# Reshaping a minibinder against a transcriptional regulator

The binder covers a mostly helical patch of its target, a transcriptional regulator. Histidine and tyrosine rings lie there among glutamines and arginines, offering flat faces for packing and polar groups for hydrogen bonds.

Target sequence: MLIGELSRRTDVHPHQLRYYESQGLLAPRRSAGGYREYTEDAVLIVTQIRQLLAAGLSTQEIRFLQPCVTGAAPDLEPCPEALTTLRARLGGLDAQIETLGRSRRALQEHIEATERRMPDRSRECEPSAVGSSG

Starting minibinder, 72 residues: LKEEFLEILDELRQYATPEQRRELDDFEDWLEMVFNGEDFEGPIDDGMLQYFIQFLLKMAEEIRADREARAQ

Computed backbone of the complex, before any changes:
């Protein structure tokens, strides 16, 4: 099937599907005309990707786990290597959340500082306050 | 970052054919879903950002080539 039909069957945007391909999660073959061609298995693979993403996994983690996924079922077969990787990724995600939180706080401080210098806050002897009765 | 991508899309639309404009509009719809978190299924990582950039570069080249062909 072509990417448009896969998109309709999975309810996943075509650019999202191409993004999954770029991450190594989908492996379409090329037709003679150069178009992406997917097998019926692609519907199940996309469904599995969406379920794992909804569980909070990254595309890198999903790529690592795909060998643990059996057949056409959207189930993850239990394997100790997968569990170890998931726990390590969880720890990495916690560290990223902390780092992003610090970056967000820094941006908030910059925005607040900029807002204090806005013309409508020119009560501090800045001459450009016009029309304000406050 | 989203605003930068939207500005680039607006610039490309100015030179795009109707077909190319539809492709840009479709891409923007997806971009907004990703940045707004609606139907979003993963973090915006370096791989996704590179995908955005590669799409925009591809469209810019296609628009430039089409304009050169029409100038012939």

The binder meets this surface with helix 2, helix 3 and the loop between them. Each step makes substitutions in the parent, the best design so far. All structures and outcomes here are predictions, with no laboratory measurement behind them.

## Step 1

With p.Thr17Phe and p.Gly42Val, computed binding goes down. Neither loop position touches the target steadily in the parent, and the variant cannot be placed reliably, so contacts do not explain the drop.

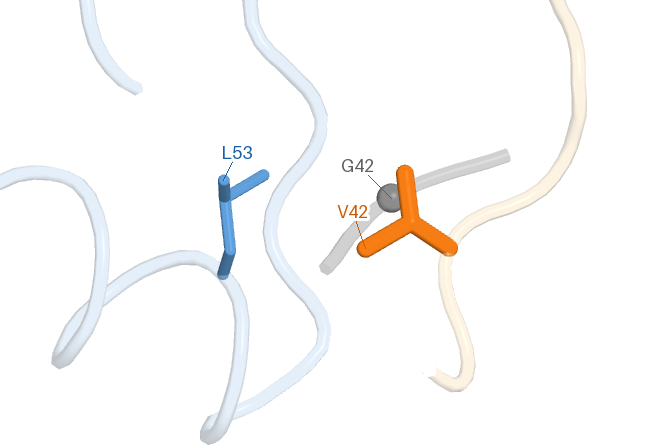
An overlay on the parent's pose shows p.Gly42Val near target Leu53, with the old side chain gray, the new orange and the target blue. Here and below, any dashes link polar atoms that lie close in one sampled model; the discussion ignores those that don't recur across predictions.

## Step 2

The calculation strongly disfavors p.Glu41Leu, p.Gly42Lys, p.Pro43Leu and p.Phe55Met. In the parent, loop residue Glu41 hydrogen-bonds to target Tyr20 and rests against Leu53, while Phe55 in helix 3 meets target His15. The new pose is uncertain, but leucine cannot supply that hydrogen bond, which may contribute.

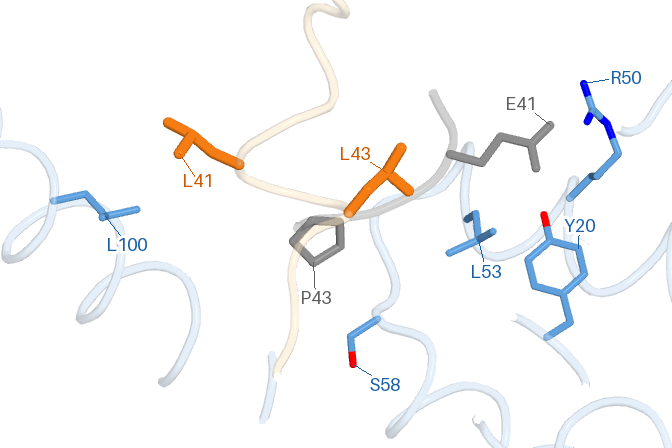
Overlaid p.Glu41Leu and p.Pro43Leu appear with target Tyr20, Arg50 and Leu53.

## Step 3

Pairing p.Glu41Asp with p.Phe55Asp ranks far lower, and no dependable pose emerges. Aspartate keeps the charge at binder position 41 but shortens its reach. At 55 it removes a ring that lay against target His15. Either loss could matter.

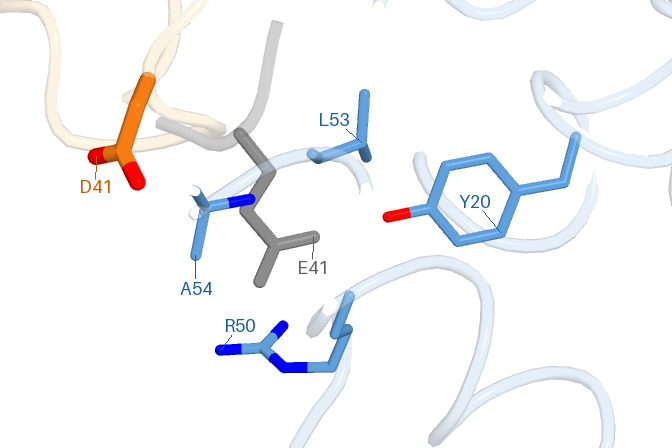
Overlaid p.Glu41Asp appears with target Tyr20, Arg50 and Leu53.

## Step 4

Computed binding falls sharply with p.Trp30His and p.Asp45Thr. The parent's Trp30, in helix 2, spans target His13, His15, Gln16 and Tyr19 and hydrogen-bonds to Gln16. Its loop residue Asp45 bonds to target Tyr19. Histidine probably covers less of this surface, though the variant's placement is unresolved.

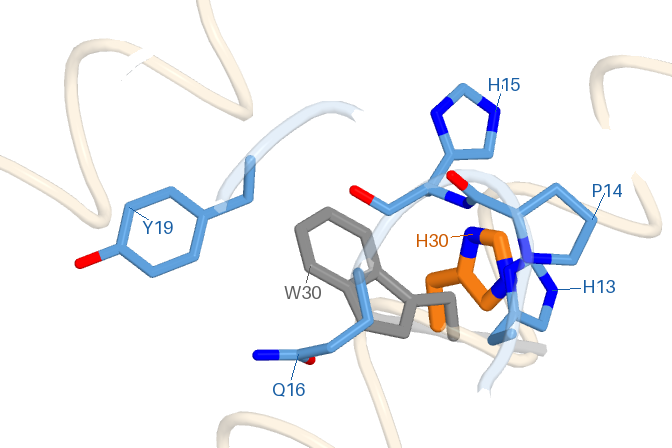
An overlay shows p.Trp30His among target His13, His15, Gln16 and Tyr19.

## Step 5

The set p.Asp26Glu, p.Glu41Arg, p.Met48Tyr and p.Tyr51Phe ranks lower. In the parent, Asp26 of helix 2 hydrogen-bonds to target His13. From helix 3, Met48 and Tyr51 lean on target Tyr19, with Tyr51 also touching Arg18 and bonding to His15. Losing that tyrosine's hydroxyl or reversing the charge at 41 might hurt, but no trustworthy pose confirms it.

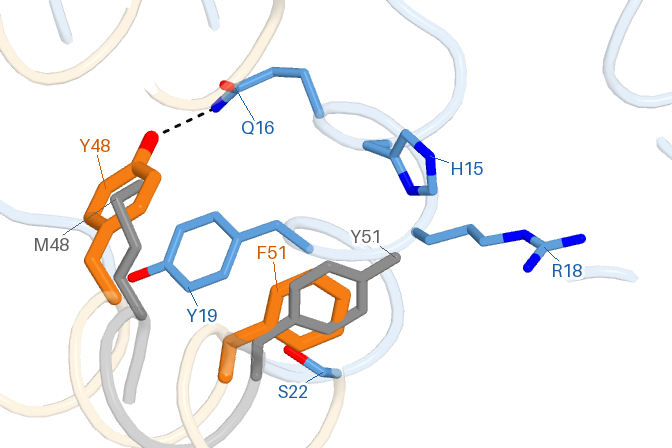
Here p.Tyr51Phe and p.Met48Tyr appear with target His15, Arg18 and Tyr19.

## Step 6

Together, p.Trp30Tyr, p.Glu41Thr, p.Asp45Gln and p.Tyr51Trp are disfavored by the calculation. Every replaced residue makes a hydrogen bond to the target in the parent. Such bonds depend on distance and angle, so reshaped side chains may miss their partners; the new geometry is unclear.

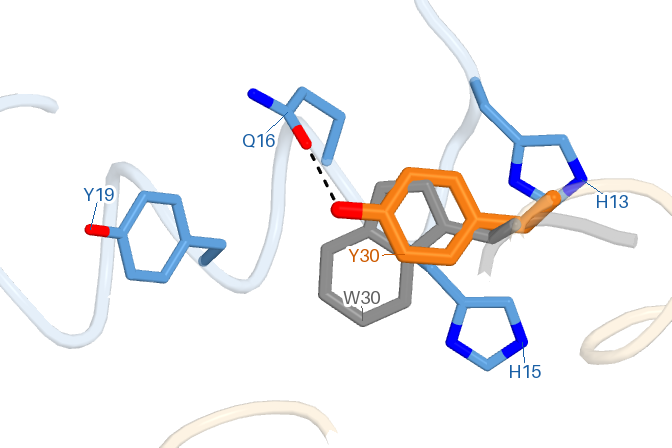
Target His13, His15, Gln16 and Tyr19 are drawn around p.Trp30Tyr.

## Step 7

After p.Phe27Gln and p.Val34Leu, both in helix 2, computed binding drops steeply. The parent's Phe27 sits against target His15, whereas its Val34 only grazes Gln16. Trading a ring for a polar amide is a plausible cause, although the substitutions are not separated and the pose is doubtful.

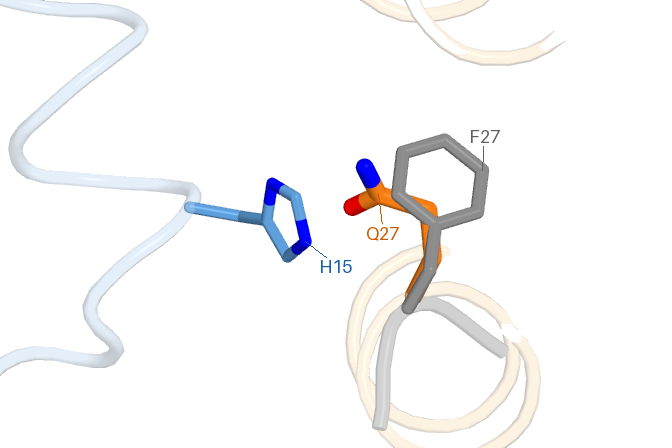
An overlay shows p.Phe27Gln beside target His15.

## Step 8

A variant with p.Trp30Asn, p.Gly47Tyr and p.Met48Tyr ranks far lower and has no reliable placement. Asparagine likely forfeits the tryptophan's broad packing. In helix 3, binder Gly47 brushes target Tyr19 and Gln23, and Met48 already rests on Tyr19, so added tyrosines could crowd the site.

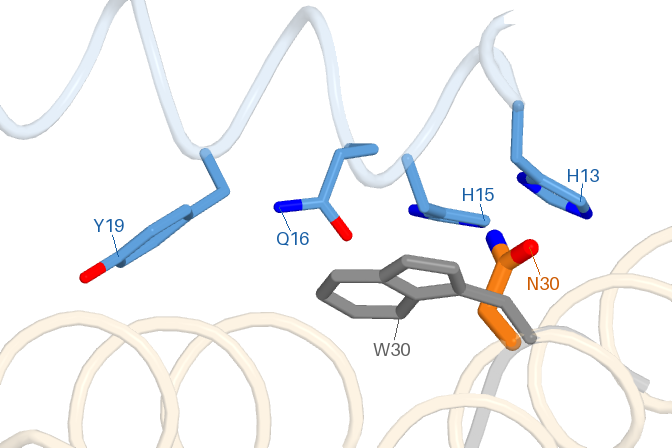
Overlaid p.Trp30Asn appears with target His13, His15, Gln16 and Tyr19.

## Step 9

Computed binding is essentially unchanged by p.Glu23Asp, p.Gly47Ser and p.Met48Ile. Binder Ser47 gains packing and a hydrogen bond with target Tyr19, and Ile48 preserves methionine's contact there. Position 23, in helix 2, still has no steady partner. Binder Glu41 and Asp45 lose their bonds to target Tyr20 and Tyr19, perhaps cancelling the gain. The starting design remains the parent.

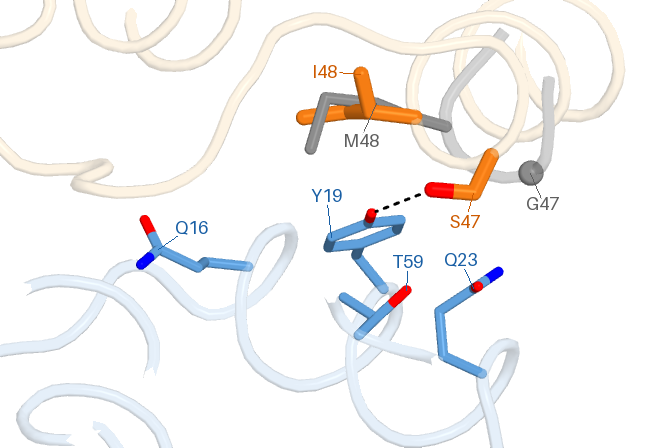
Here p.Gly47Ser and p.Met48Ile appear with target Tyr19 and Gln23.

## Step 10

The pair p.Trp30Asp and p.Met48Lys is heavily disfavored by the calculation. Both put charges where largely nonpolar side chains met target Tyr19. Burying a charge strips away its water, a possible penalty here, though the pose is too uncertain to tell.

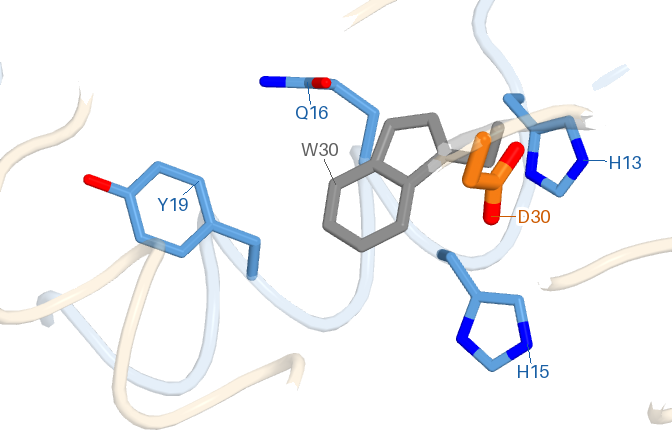
An overlay shows p.Trp30Asp among target His13, His15, Gln16 and Tyr19.

## Step 11

With p.Glu23Asp, p.Asp26Ser, p.Gly47Ser and p.Ile53Arg, computed binding goes up, and this variant becomes the parent. Unlike the glutamate before it, binder Asp23 hydrogen-bonds to target His15 and forms a salt bridge with Arg18. Binder Ser26 retains only the backbone bond to target His13, Ser47 bonds to target Tyr19, and binder position 53, in helix 3, still makes no steady contact.

Elsewhere, binder Phe27 gains a backbone bond to target His15, Tyr51 trades its His15 bond for contact with target Ser22, and Asp45 loses its bond to Tyr19. Asp23 found no partner in step 9, so its role seems to depend on accompanying substitutions.

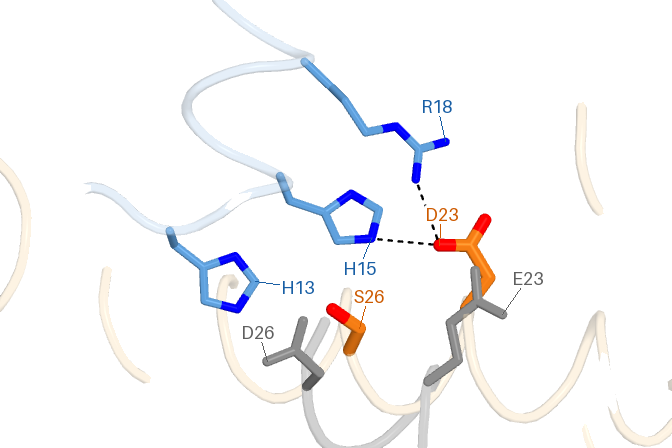
Target His13, His15 and Arg18 are drawn with p.Asp26Ser and p.Glu23Asp.

## Step 12

Combining p.Trp30Phe and p.Met48Ile ranks higher, and both are carried forward. Binder Phe30 still covers target His13, His15 and Gln16 but gives up Tyr19 and the Gln16 hydrogen bond, while Ile48 stays against Tyr19. Binder Met33 now reaches target His13, and loop residue Phe40 meets Gln16 and Tyr19, possibly because the smaller ring leaves room. The contacts just gained by binder Phe27, Ser47 and Tyr51 lapse.

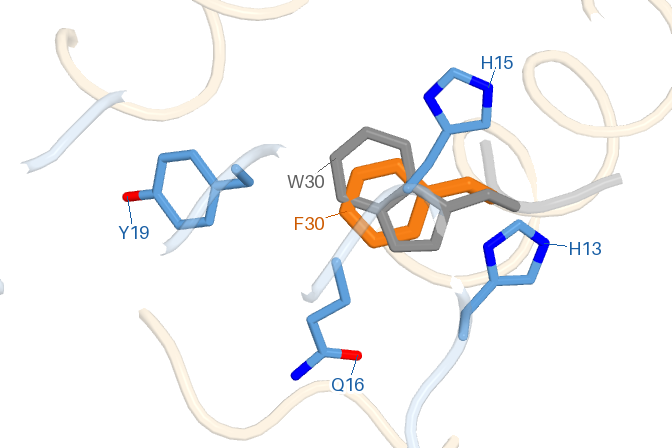
Here p.Trp30Phe appears with target His13, His15, Gln16 and Tyr19.

## Step 13

The calculation favors p.Ile8Arg, p.Asp39Ile and p.Gly42Val, and all three join the parent. Binder position 8, in helix 1, remains without steady contact, and loop position 39 still only skims target Gln16. Where Gly42 grazed target Leu53, Val42 presses against Gln16.

Binder Glu41 gains a bond to Gln16, Phe40 moves from Gln16 and Tyr19 to target Ala54, and Met33 loses its packing on His13. A resettled loop may explain the gain, but valine also featured in step 1, so it cannot be credited alone.

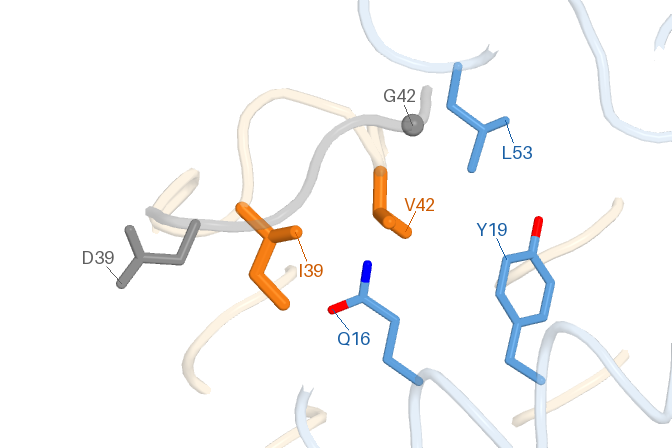
Target Gln16, Tyr19 and Leu53 are drawn with p.Gly42Val and p.Asp39Ile.

## Step 14

Introducing p.Asp23Tyr, p.Phe30Leu and p.Asp45Glu sends computed binding far down, leaving the pose unresolved. Tyrosine lacks the charge that paired with target Arg18, and leucine offers no flat ring to target His13 and His15. Binder Asp45 has only a glancing contact with Tyr19, making it a less obvious suspect.

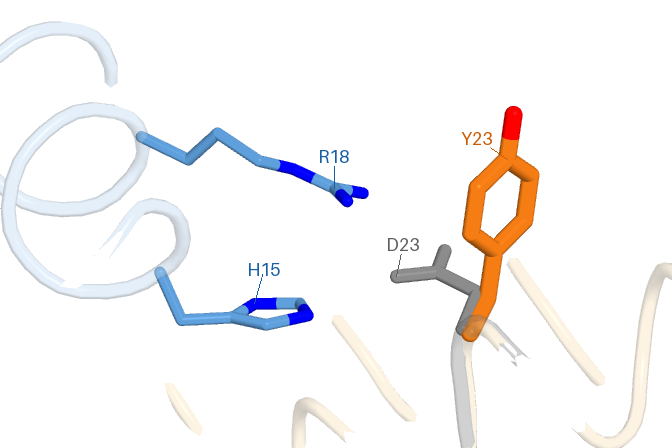
Overlaid p.Asp23Tyr appears with target His15 and Arg18.

## Step 15

With p.Asp23Gly and p.Tyr51Met, the design ranks far lower. Glycine removes the salt-bridging group and can loosen a helix. Methionine probably cannot replace a tyrosine that, in this parent, bonds to target His15 and lies across Arg18, Tyr19 and Ser22. No firm pose tests either idea.

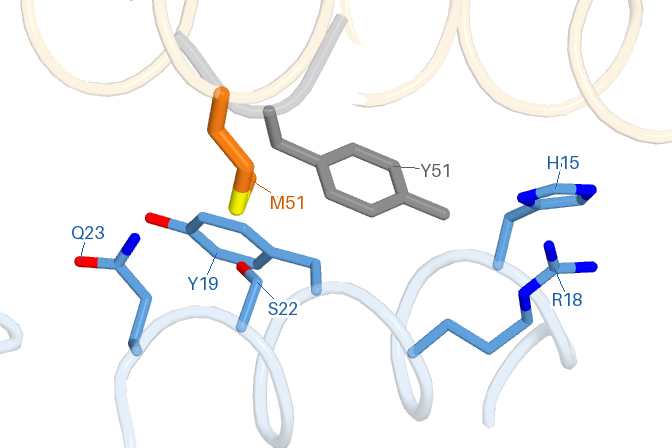
An overlay shows p.Tyr51Met with target His15, Arg18, Tyr19 and Ser22.

## Step 16

The combination p.Asp23Gln, p.Glu41Phe, p.Ile48Thr and p.Phe55Trp is strongly disfavored by the calculation. The parent's Glu41 now forms a salt bridge with target Arg50, bonds to Gln16 and touches Leu53 and Ala54. Removing acids at 23 and 41 is probably costly, and packing on target Tyr19 and His15 may also suffer, though placement is uncertain.

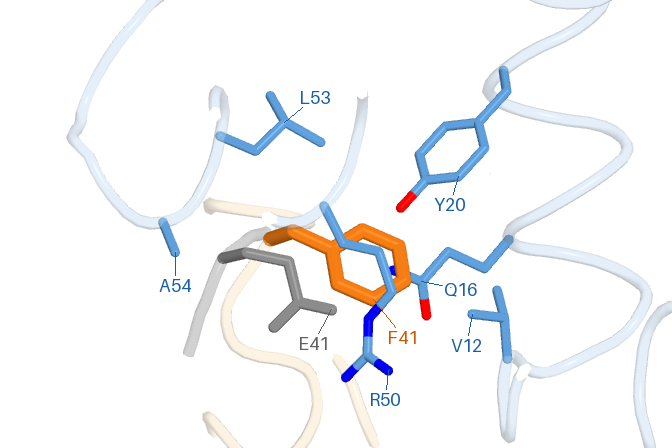
Overlaid p.Glu41Phe appears with target Gln16, Arg50, Leu53 and Ala54.

## Step 17

Computed binding goes down markedly with p.Asp29Asn, p.Met33Asn, p.Ile48His and p.Tyr51Val. In binder helix 2, position 29 loses its hydrogen bond to target His13, and 33 its faint contact there. Binder His48 and Val51 still meet target Tyr19, but valine abandons His15, Arg18 and Ser22.

The binder's loop also loses contacts with target Gln16 and Ala54. New packing by binder Phe40 on Tyr19, and Phe55 on Arg18 and Tyr19, apparently does not compensate.

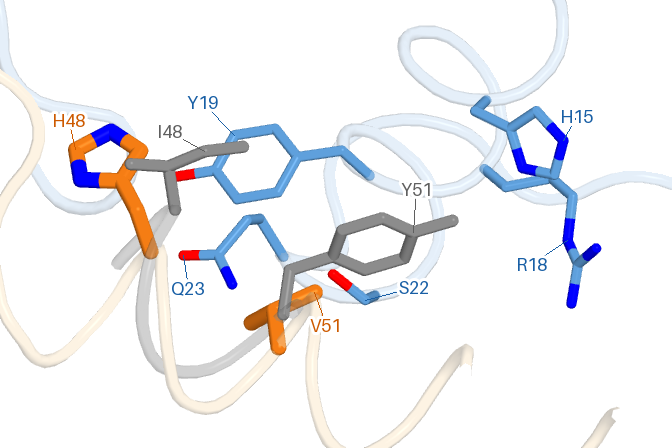
Here p.Tyr51Val and p.Ile48His appear with target His15, Arg18, Tyr19 and Ser22.

## What the target wants

The best design comes from step 13 and accumulates the substitutions of steps 11, 12 and 13. Its computed binding ranks far above the start, and its interface is confidently predicted.

Final sequence: LKEEFLERLDELRQYATPEQRRDLDSFEDFLEMVFNGEIFEVPIDDSILQYFRQFLLKMAEEIRADREARAQ

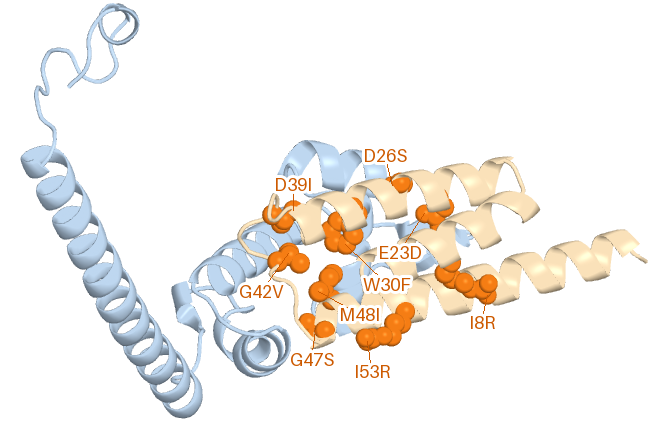
The final complex shows the target in pale blue, the binder in pale orange and side chains changed from the start as orange spheres.

The predictions favor an aromatic center: binder Phe27, Phe30 and Phe55 around target His15, with Tyr51 reaching across target Arg18, Tyr19 and Ser22. Acids flank it, with binder Asp23 facing target Arg18, Glu41 facing Arg50, and Asp29 joining Ser26 at His13. Compact side chains complete the fit, with binder Ser47 and Ile48 on target Tyr19 and Val42 on Gln16.

The calculation disfavors variants that put polar or aliphatic residues in place of the central rings, remove the acids at 23 or 41, or bring tyrosine or lysine to 48. Size alone is a poor guide, since the design with phenylalanine at 30 outranks its tryptophan parent. Because every step combines substitutions, each of these preferences remains an inference.